# Substitutions in a nanobody against Cas6/Cse3/CasE

The target is the type I-E CRISPR-associated protein Cas6/Cse3/CasE from Actinomycetes.

Target sequence: MKGKDMGSIYLVKYPMMVALQQVPDAQGSVSGKMDDPLFRHRAVMALFEDSDSANPRAQWNVLFRVEHLPGQPPFFLIQSSVAPVNLPEGAEMISRELPLVPEGTPVAFRIAINAVRRQNRDSGSDPRSNGGIKPVPFDGDEQAPESISRMTPWLQGKLAGGLSDLEIINHRREVLGTSRQGRKTSQRVVQVDKVDGAAIVADSAQLNKLILNGVGRAKSYGCGLLSVRQL

Starting nanobody, numbered sequentially along the chain: QVQLVESGGGLVQAGDSLRLSCAASGRTFGIVYMGWFRQAPGKERERVASIELYDDLTDYADSVKGRFTISRDNAKRTLYLQMNTLKPEDTAVYYCAASTGSTIDYWGQGTQVTVSS

Computed backbone of the complex, before any changes:
Amino acid sequence: MKGKDMGSIYLVKYPMMVALQQVPDAQGSVSGKMDDPLFRHRAVMALFEDSDSANPRAQWNVLFRVEHLPGQPPFFLIQSSVAPVNLPEGAEMISRELPLVPEGTPVAFRIAINAVRRQNRDSGSDPRSNGGIKPVPFDGDEQAPESISRMTPWLQGKLAGGLSDLEIINHRREVLGTSRQGRKTSQRVVQVDKVDGAAIVADSAQLNKLILNGVGRAKSYGCGLLSVRQL
Amino acid sequence: QVQLVESGGGLVQAGDSLRLSCAASGRTFGIVYMGWFRQAPGKERERVASIELYDDLTDYADSVKGRFTISRDNAKRTLYLQMNTLKPEDTAVYYCAASTGSTIDYWGQGTQVTVSS
Repeated sequence: MKGKDMGSIYLVKYPMMVALQQVPDAQGSVSGKMDDPLFRHRAVMALFEDSDSANPRAQWNVLFRVEHLPGQPPFFLIQSSVAPVNLPEGAEMISRELPLVPEGTPVAFRIAINAVRRQNRDSGSDPRSNGGIKPVPFDGDEQAPESISRMTPWLQGKLAGGLSDLEIINHRREVLGTSRQGRKTSQRVVQVDKVDGAAIVADSAQLNKLILNGVGRAKSYGCGLLSVRQL
Repeated sequence: QVQLVESGGGLVQAGDSLRLSCAASGRTFGIVYMGWFRQAPGKERERVASIELYDDLTDYADSVKGRFTISRDNAKRTLYLQMNTLKPEDTAVYYCAASTGSTIDYWGQGTQVTVSS
């Protein structure tokens, strides 16, 4: 097959407790620190060399999400196109090539994505607030206007070109940088939607671009890393 | 539902090798993690080895590092545990487990491994 080679990637499993020991200046409790989007960004980027680029994350295709798996403390799953230079003891790294999964192949996928929409409201809105940013409604939401895309069609649009025929199986939403009562606890507040689902590969090369470049907003804070596996 | 069926247990001598298999069936596309757990008599169930299905990252309990290897065959939907240099302390019922998230959602019935001196 003479398909386009999208190159190789590095995957790092980095326990968050180790990261807390390596990165100074997180305020508050241990769990509050681990939910701080700014801590997460600093912890992940600390594995890479200081850069003269204005946006090293994008230059190196650094993407991540936080995983919670049985019998393990929470950890960062980190993807990058360049090898980390500062791999602490307790972190594990592998490399692999991006798969060229053939068109029409059924896949399972996992993503943490910033599922927000801009609400166009003219009257009463304070332009200095985030009043125009709203969550994408869950599938089956009957309160949002009918014209507003629900989660599945919205996510289908974000993955268009690479994946088709999306079905969401699990969907959990959290808001980082706030307390359980909703008070801001960080200078950065990020909604994270963790989604597991099924899809069909629409275009192998386009899918690999989505995997490498990430999907949507808030990539610096743990959104946009798309993982797929063949069924 | 997902069903997990272990096989390959038995009685072996210290120093021997043994390979456990776990066949998975049903709606497996939501599974993100599989692992092997064991429980010796009078002890708590403990994780032995695990593998993350999207990236094949593995993790091992300290007591088995270098001796045990977890692997899988996606085409056969089978998880393996290769156990080398077995010790009497490895005697336990071994369970296959699978998870869709942060907790174990599916357990196998278990297979007995007995290692005699």

Every structure and effect described here is predicted, and none rests on a binding measurement.

## Mutant 1: G30->I

G30->I, in CDR1, is predicted to boost binding greatly. The glycine only grazes target R229, whereas isoleucine rests against target I169, probably supplying a hydrophobic contact that glycine cannot make. Elsewhere, binder R47, D59 and T100 gain contacts while T28 and L57 each lose one, so the benefit may extend beyond the new side chain. This mutant becomes the working design.

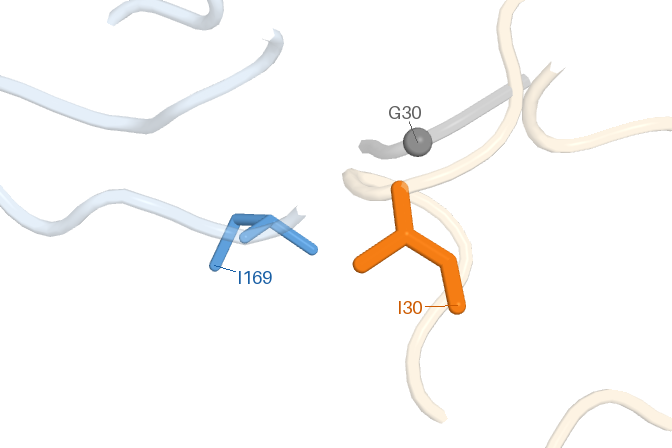
G30->I beside target I169, with the old residue in gray, the new one in orange and the target in blue. In every panel, a dashed line is a polar contact in that particular model; the description keeps to bonds found in a majority of the models.

## Mutant 2: I31->W, L53->I, S102->L

Together, I31->W, L53->I and S102->L, one in each CDR, are predicted to be very harmful. In the working design, the I31 backbone and L53 both engage target R229, and S102 lies against target H68. The mutant cannot be placed reliably on the target, so no contacts identify the culprit. The working design is unchanged.

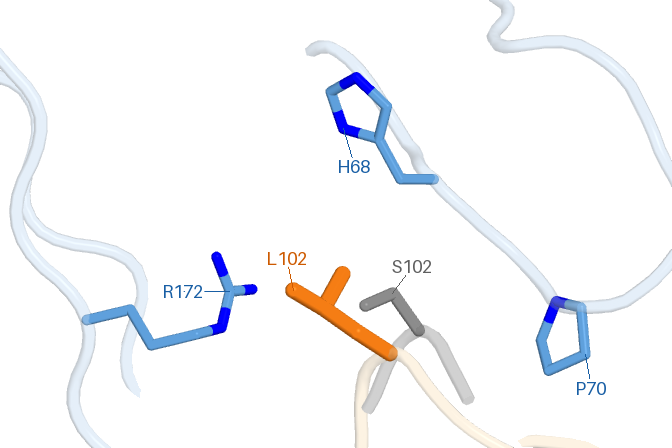
S102->L with target H68, P70 and R172.

## Mutant 3: S50->M, L57->P

The CDR2 pair S50->M and L57->P is predicted to diminish binding sharply. Beforehand, S50 only brushes target Q72, and L57 target F75 and L77; afterwards, no dependable binding mode emerges. Methionine's bulk or proline's backbone constraint might distort CDR2, but that is conjecture. Neither is kept.

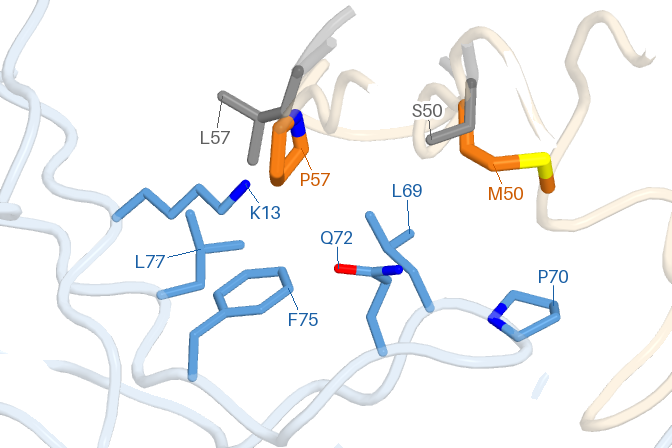
L57->P and S50->M near target K13, Q72, F75 and L77.

## Mutant 4: T100->S, S102->M

In CDR3, T100->S with S102->M is predicted to be harmless but brings no gain. Serine preserves the backbone hydrogen bond to target N170, and methionine takes over the contact with target H68. Binder R47 loses touch with target G71 at little apparent cost. The working design stays as it is.

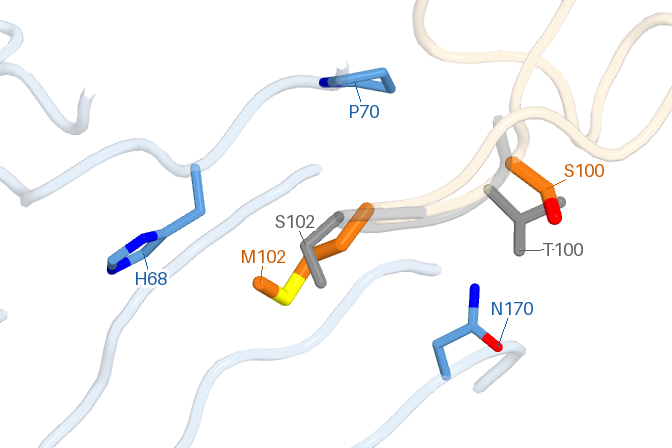
S102->M and T100->S with target H68, P70 and N170.

## Mutant 5: Y33->I, Y54->L

Combining Y33->I in CDR1 with Y54->L in CDR2 is predicted to be severely harmful. I33 still touches target L69 and P70, and L54 retains most of the tyrosine's site along target A108 to R110 and S227 to R229, losing S227. However, neither can reproduce the tyrosines' hydrogen bonds to the target backbone, from Y33 to P70 and from Y54 to F109.

Those bonds and the broad rings probably help seat the loops. Binder F29 and S99 also lose contacts, and new ones from D55 do not compensate. Both tyrosines stay.

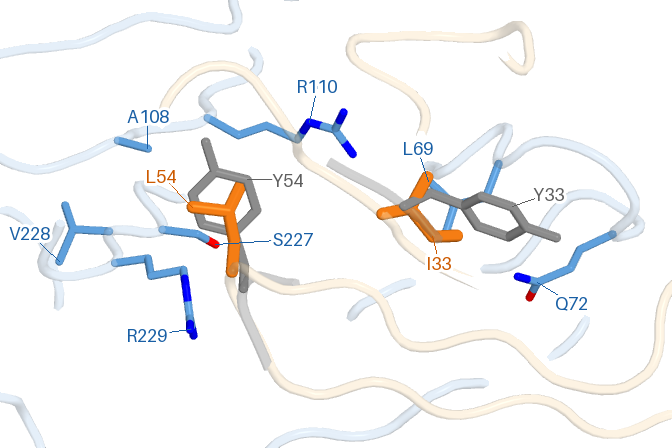
Y54->L and Y33->I among target L69, A108, R110, S227 and R229.

## Mutant 6: I31->L, L53->R, T103->I

Spread across the three CDRs, I31->L, L53->R and T103->I are predicted to diminish binding greatly. The original I31 and L53 contact target R229, while T103 skims target P70. An arginine at 53 could repel R229, but the mutant's placement is too uncertain to show this, and the other substitutions may contribute. All three are dropped.

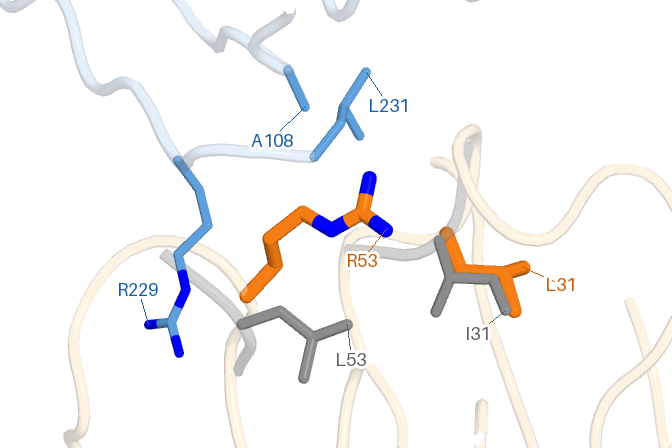
L53->R and I31->L with target A108, R229 and L231.

## Mutant 7: T100->A

On its own, T100->A in CDR3 is predicted to be harmless, leaving binding about level. The backbone hydrogen bond to target N170 disappears, and alanine makes only glancing contact with target N170 and D196. That bond therefore seems dispensable here. With nothing gained, the working design keeps threonine.

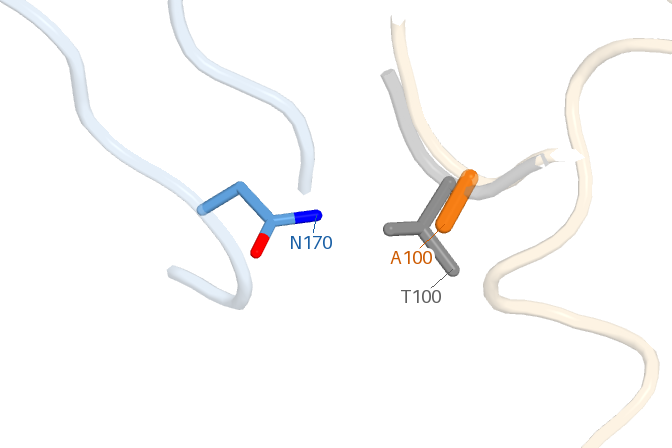
T100->A beside target N170.

## Mutant 8: I31->V, D55->Q, T58->K

I31->V in CDR1, with D55->Q and T58->K in CDR2, is predicted to be helpful. Valine maintains the backbone hydrogen bond to target R229. Glutamine exchanges aspartate's salt bridge to target R96 for a hydrogen bond and reaches target L77 as well as L11; a longer, neutral side chain may suit these leucines. T58 scarcely meets target K13, and K58 has no lasting contact.

CDR1 also resettles: I30 gains target A108 and L231, and V32 gains L69, as F29 leaves I169 and L231. No single substitution can take the credit, and all three enter the working design.

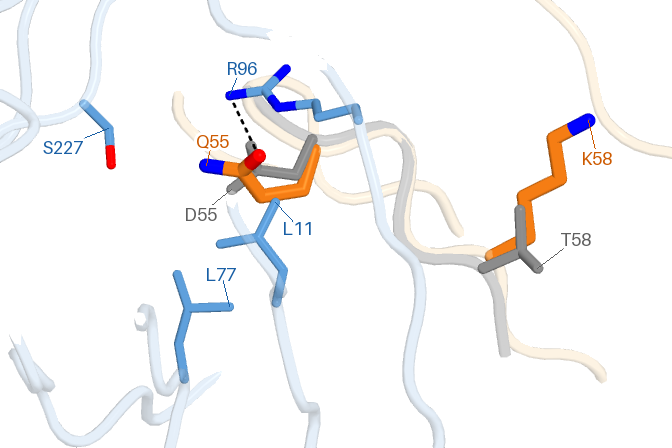
D55->Q and T58->K with target L11, L77, R96 and S227.

## Mutant 9: L57->I

The CDR2 substitution L57->I is predicted to be neutral. Leucine lies against target K13 and F75, whereas isoleucine only grazes K13 and L77, suggesting that this packing contributes little. Leucine is retained.

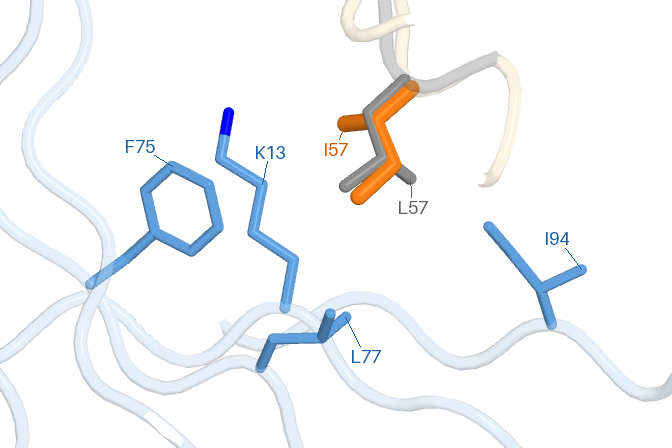
L57->I among target K13, F75, L77 and I94.

## Mutant 10: L53->Y, Q55->S, T100->D

L53->Y and Q55->S in CDR2, plus T100->D in CDR3, are predicted to be very harmful. Tyrosine still leans on target R229. The short serine keeps target L77 but loses L11 and the hydrogen bond to R96. Aspartate gives up threonine's backbone bond to target R110 and its packing against N170, and sits near target D196, where like charges may repel.

The CDR1 packing acquired in mutant 8 also reverts. Any of these changes could matter, and the set is discarded.

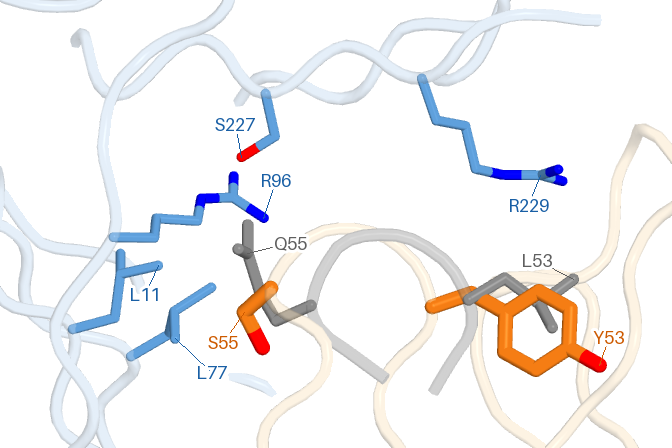
Q55->S and L53->Y with target L11, L77, R96 and R229.

## Mutant 11: S99->I

A single CDR3 substitution, S99->I, is predicted to diminish binding sharply. Both residues contact target P70, so the local contacts do not explain it. Farther away, binder I30 and V32 lose packing as F29 gains some, hinting that the branched side chain disturbs how the loops fit together. Serine stays.

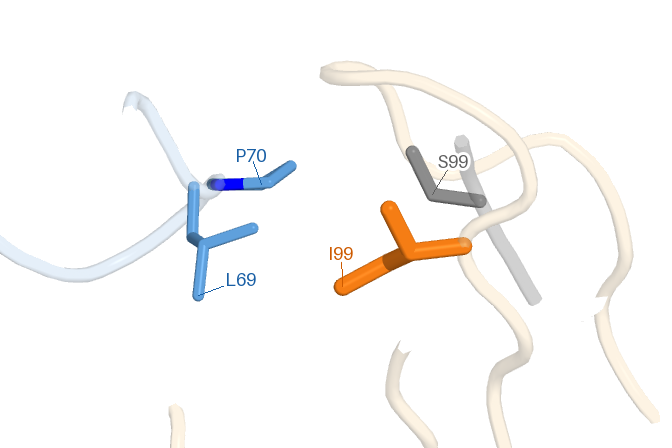
S99->I beside target L69 and P70.

## Mutant 12: T100->S, G101->P

Pairing T100->S with G101->P in CDR3 is predicted to be harmful. Glycine lightly touches target H68 to P70 and R172, while proline settles against N170 and D196. Binder position 100 loses its hold on target R110 and N170, and CDR1 packing again reverts. Since T100->S is tolerated in mutant 4, proline's rigidity is the likelier cause, though the backgrounds differ. Neither is carried forward.

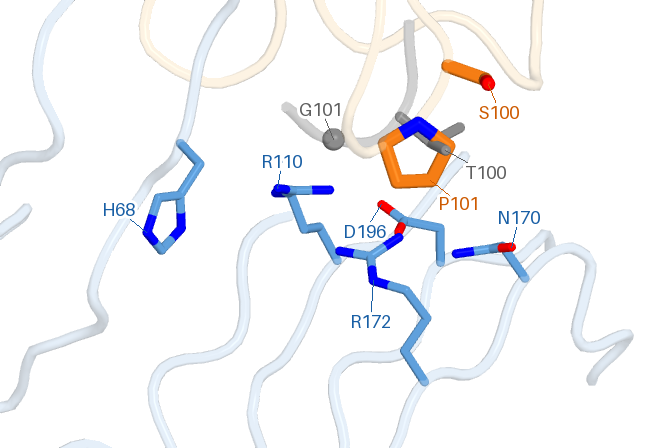
G101->P and T100->S with target H68, R110, N170, R172 and D196.

## Mutant 13: F29->I, S102->D

F29->I in CDR1 and S102->D in CDR3 are together predicted to boost binding. Isoleucine keeps the backbone hydrogen bond to target R229 and adds hydrophobic contact with V107 and L231. Aspartate loses serine's backbone bond with target H68 but still touches that residue, and forms salt bridges with target R110, R172 and K194. This basic cluster plausibly outweighs repulsion from nearby target E67.

Binder T28 and T100 gain hydrogen bonds, while I30 and V32 lose the packing gained in mutant 8, which is evidently not essential. The two substitutions' shares cannot be separated, and both join the working design.

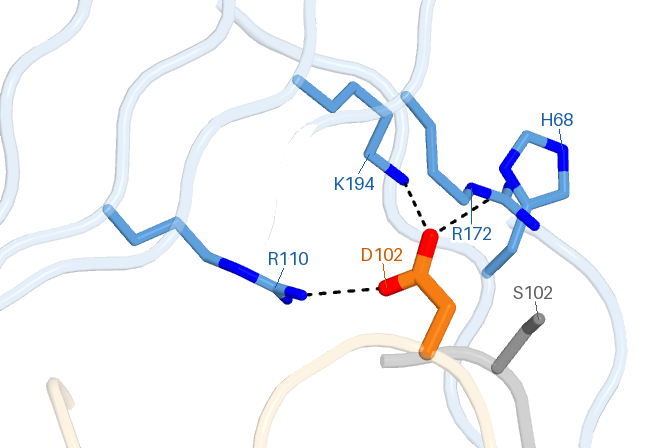
S102->D with target H68, R110, R172 and K194, the previous binder superimposed on the new pose.

## Mutant 14: L53->Y

Taken alone, L53->Y in CDR2 is predicted to be harmless, with no advantage. Tyrosine packs against target R229 as leucine does. Some CDR1 contacts shift, including loss of the salt bridge from binder R27 to target E167. This tolerance suggests that mutant 10 suffers mainly from its other substitutions. The working design keeps leucine.

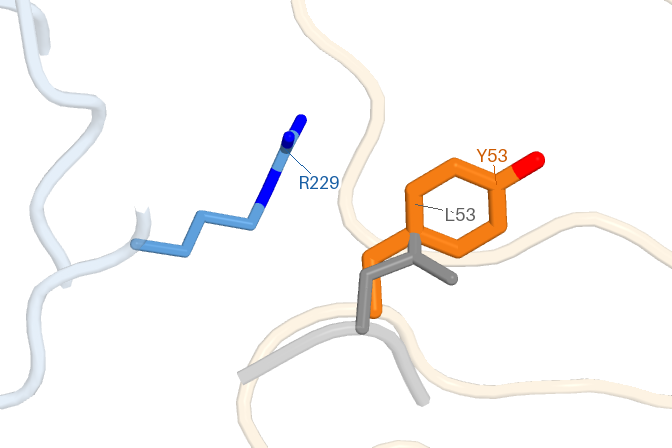
L53->Y beside target R229.

## Mutant 15: Y33->I, L57->I

Y33->I in CDR1 with L57->I in CDR2 is predicted to diminish binding. Position 33 again keeps its packing against target L69 and P70 but loses the hydrogen bond to the P70 backbone. Position 57 moves from target F75 to K13, and binder D102 loses its salt bridge to target K194. Because L57->I is neutral in mutant 9, the missing tyrosine is the likelier cause. Neither substitution is adopted.

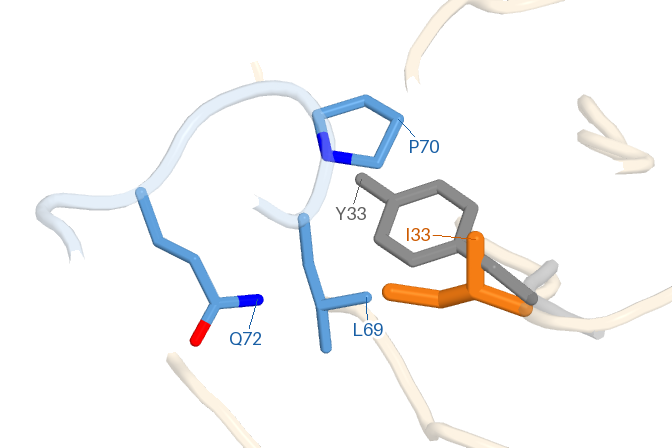
Y33->I with target L69, P70 and Q72.

## What the target favors

The best design is mutant 13, carrying F29->I, G30->I, I31->V, D55->Q, T58->K and S102->D. It is predicted to bind far better than the starting nanobody, with a confidently modelled interface.

Final sequence: QVQLVESGGGLVQAGDSLRLSCAASGRTIIVVYMGWFRQAPGKERERVASIELYQDLKDYADSVKGRFTISRDNAKRTLYLQMNTLKPEDTAVYYCAASTGDTIDYWGQGTQVTVSS

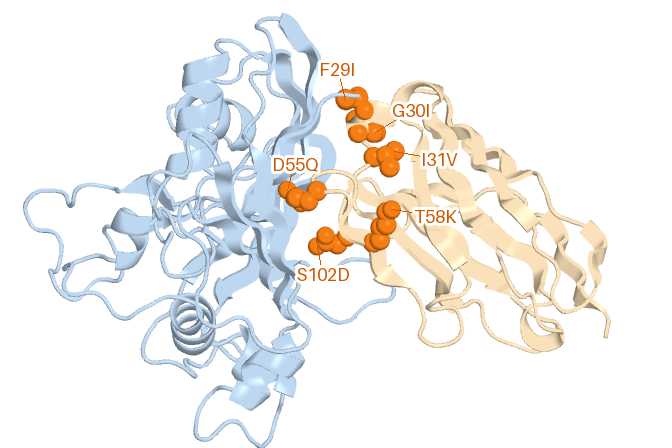
The final complex, with the target in pale blue, the binder in pale orange and the substituted side chains as orange spheres.

In CDR1, the predictions favor aliphatic side chains at 29 and 30 against target V107, L231 and I169, with the loop's backbone hydrogen-bonded to target R229. Only the benefit of I30 is isolated. They also favor tyrosines at binder 33 and 54, which combine packing with hydrogen bonds to the target backbone.

Combined substitutions support glutamine at binder 55, beside target L11, and aspartate at 102, facing target R110, R172 and K194. There is some freedom at binder 53 (leucine or tyrosine), 57 (leucine or isoleucine) and 100 (small, neutral residues).

The predictions argue against replacing the tyrosines with aliphatic residues or enlarging binder S99 to isoleucine. Less certainly, because each comes with other substitutions, they disfavor proline at 57 or 101, tryptophan at 31, methionine at 50, serine at 55, and charges facing like charges at 53 and 100.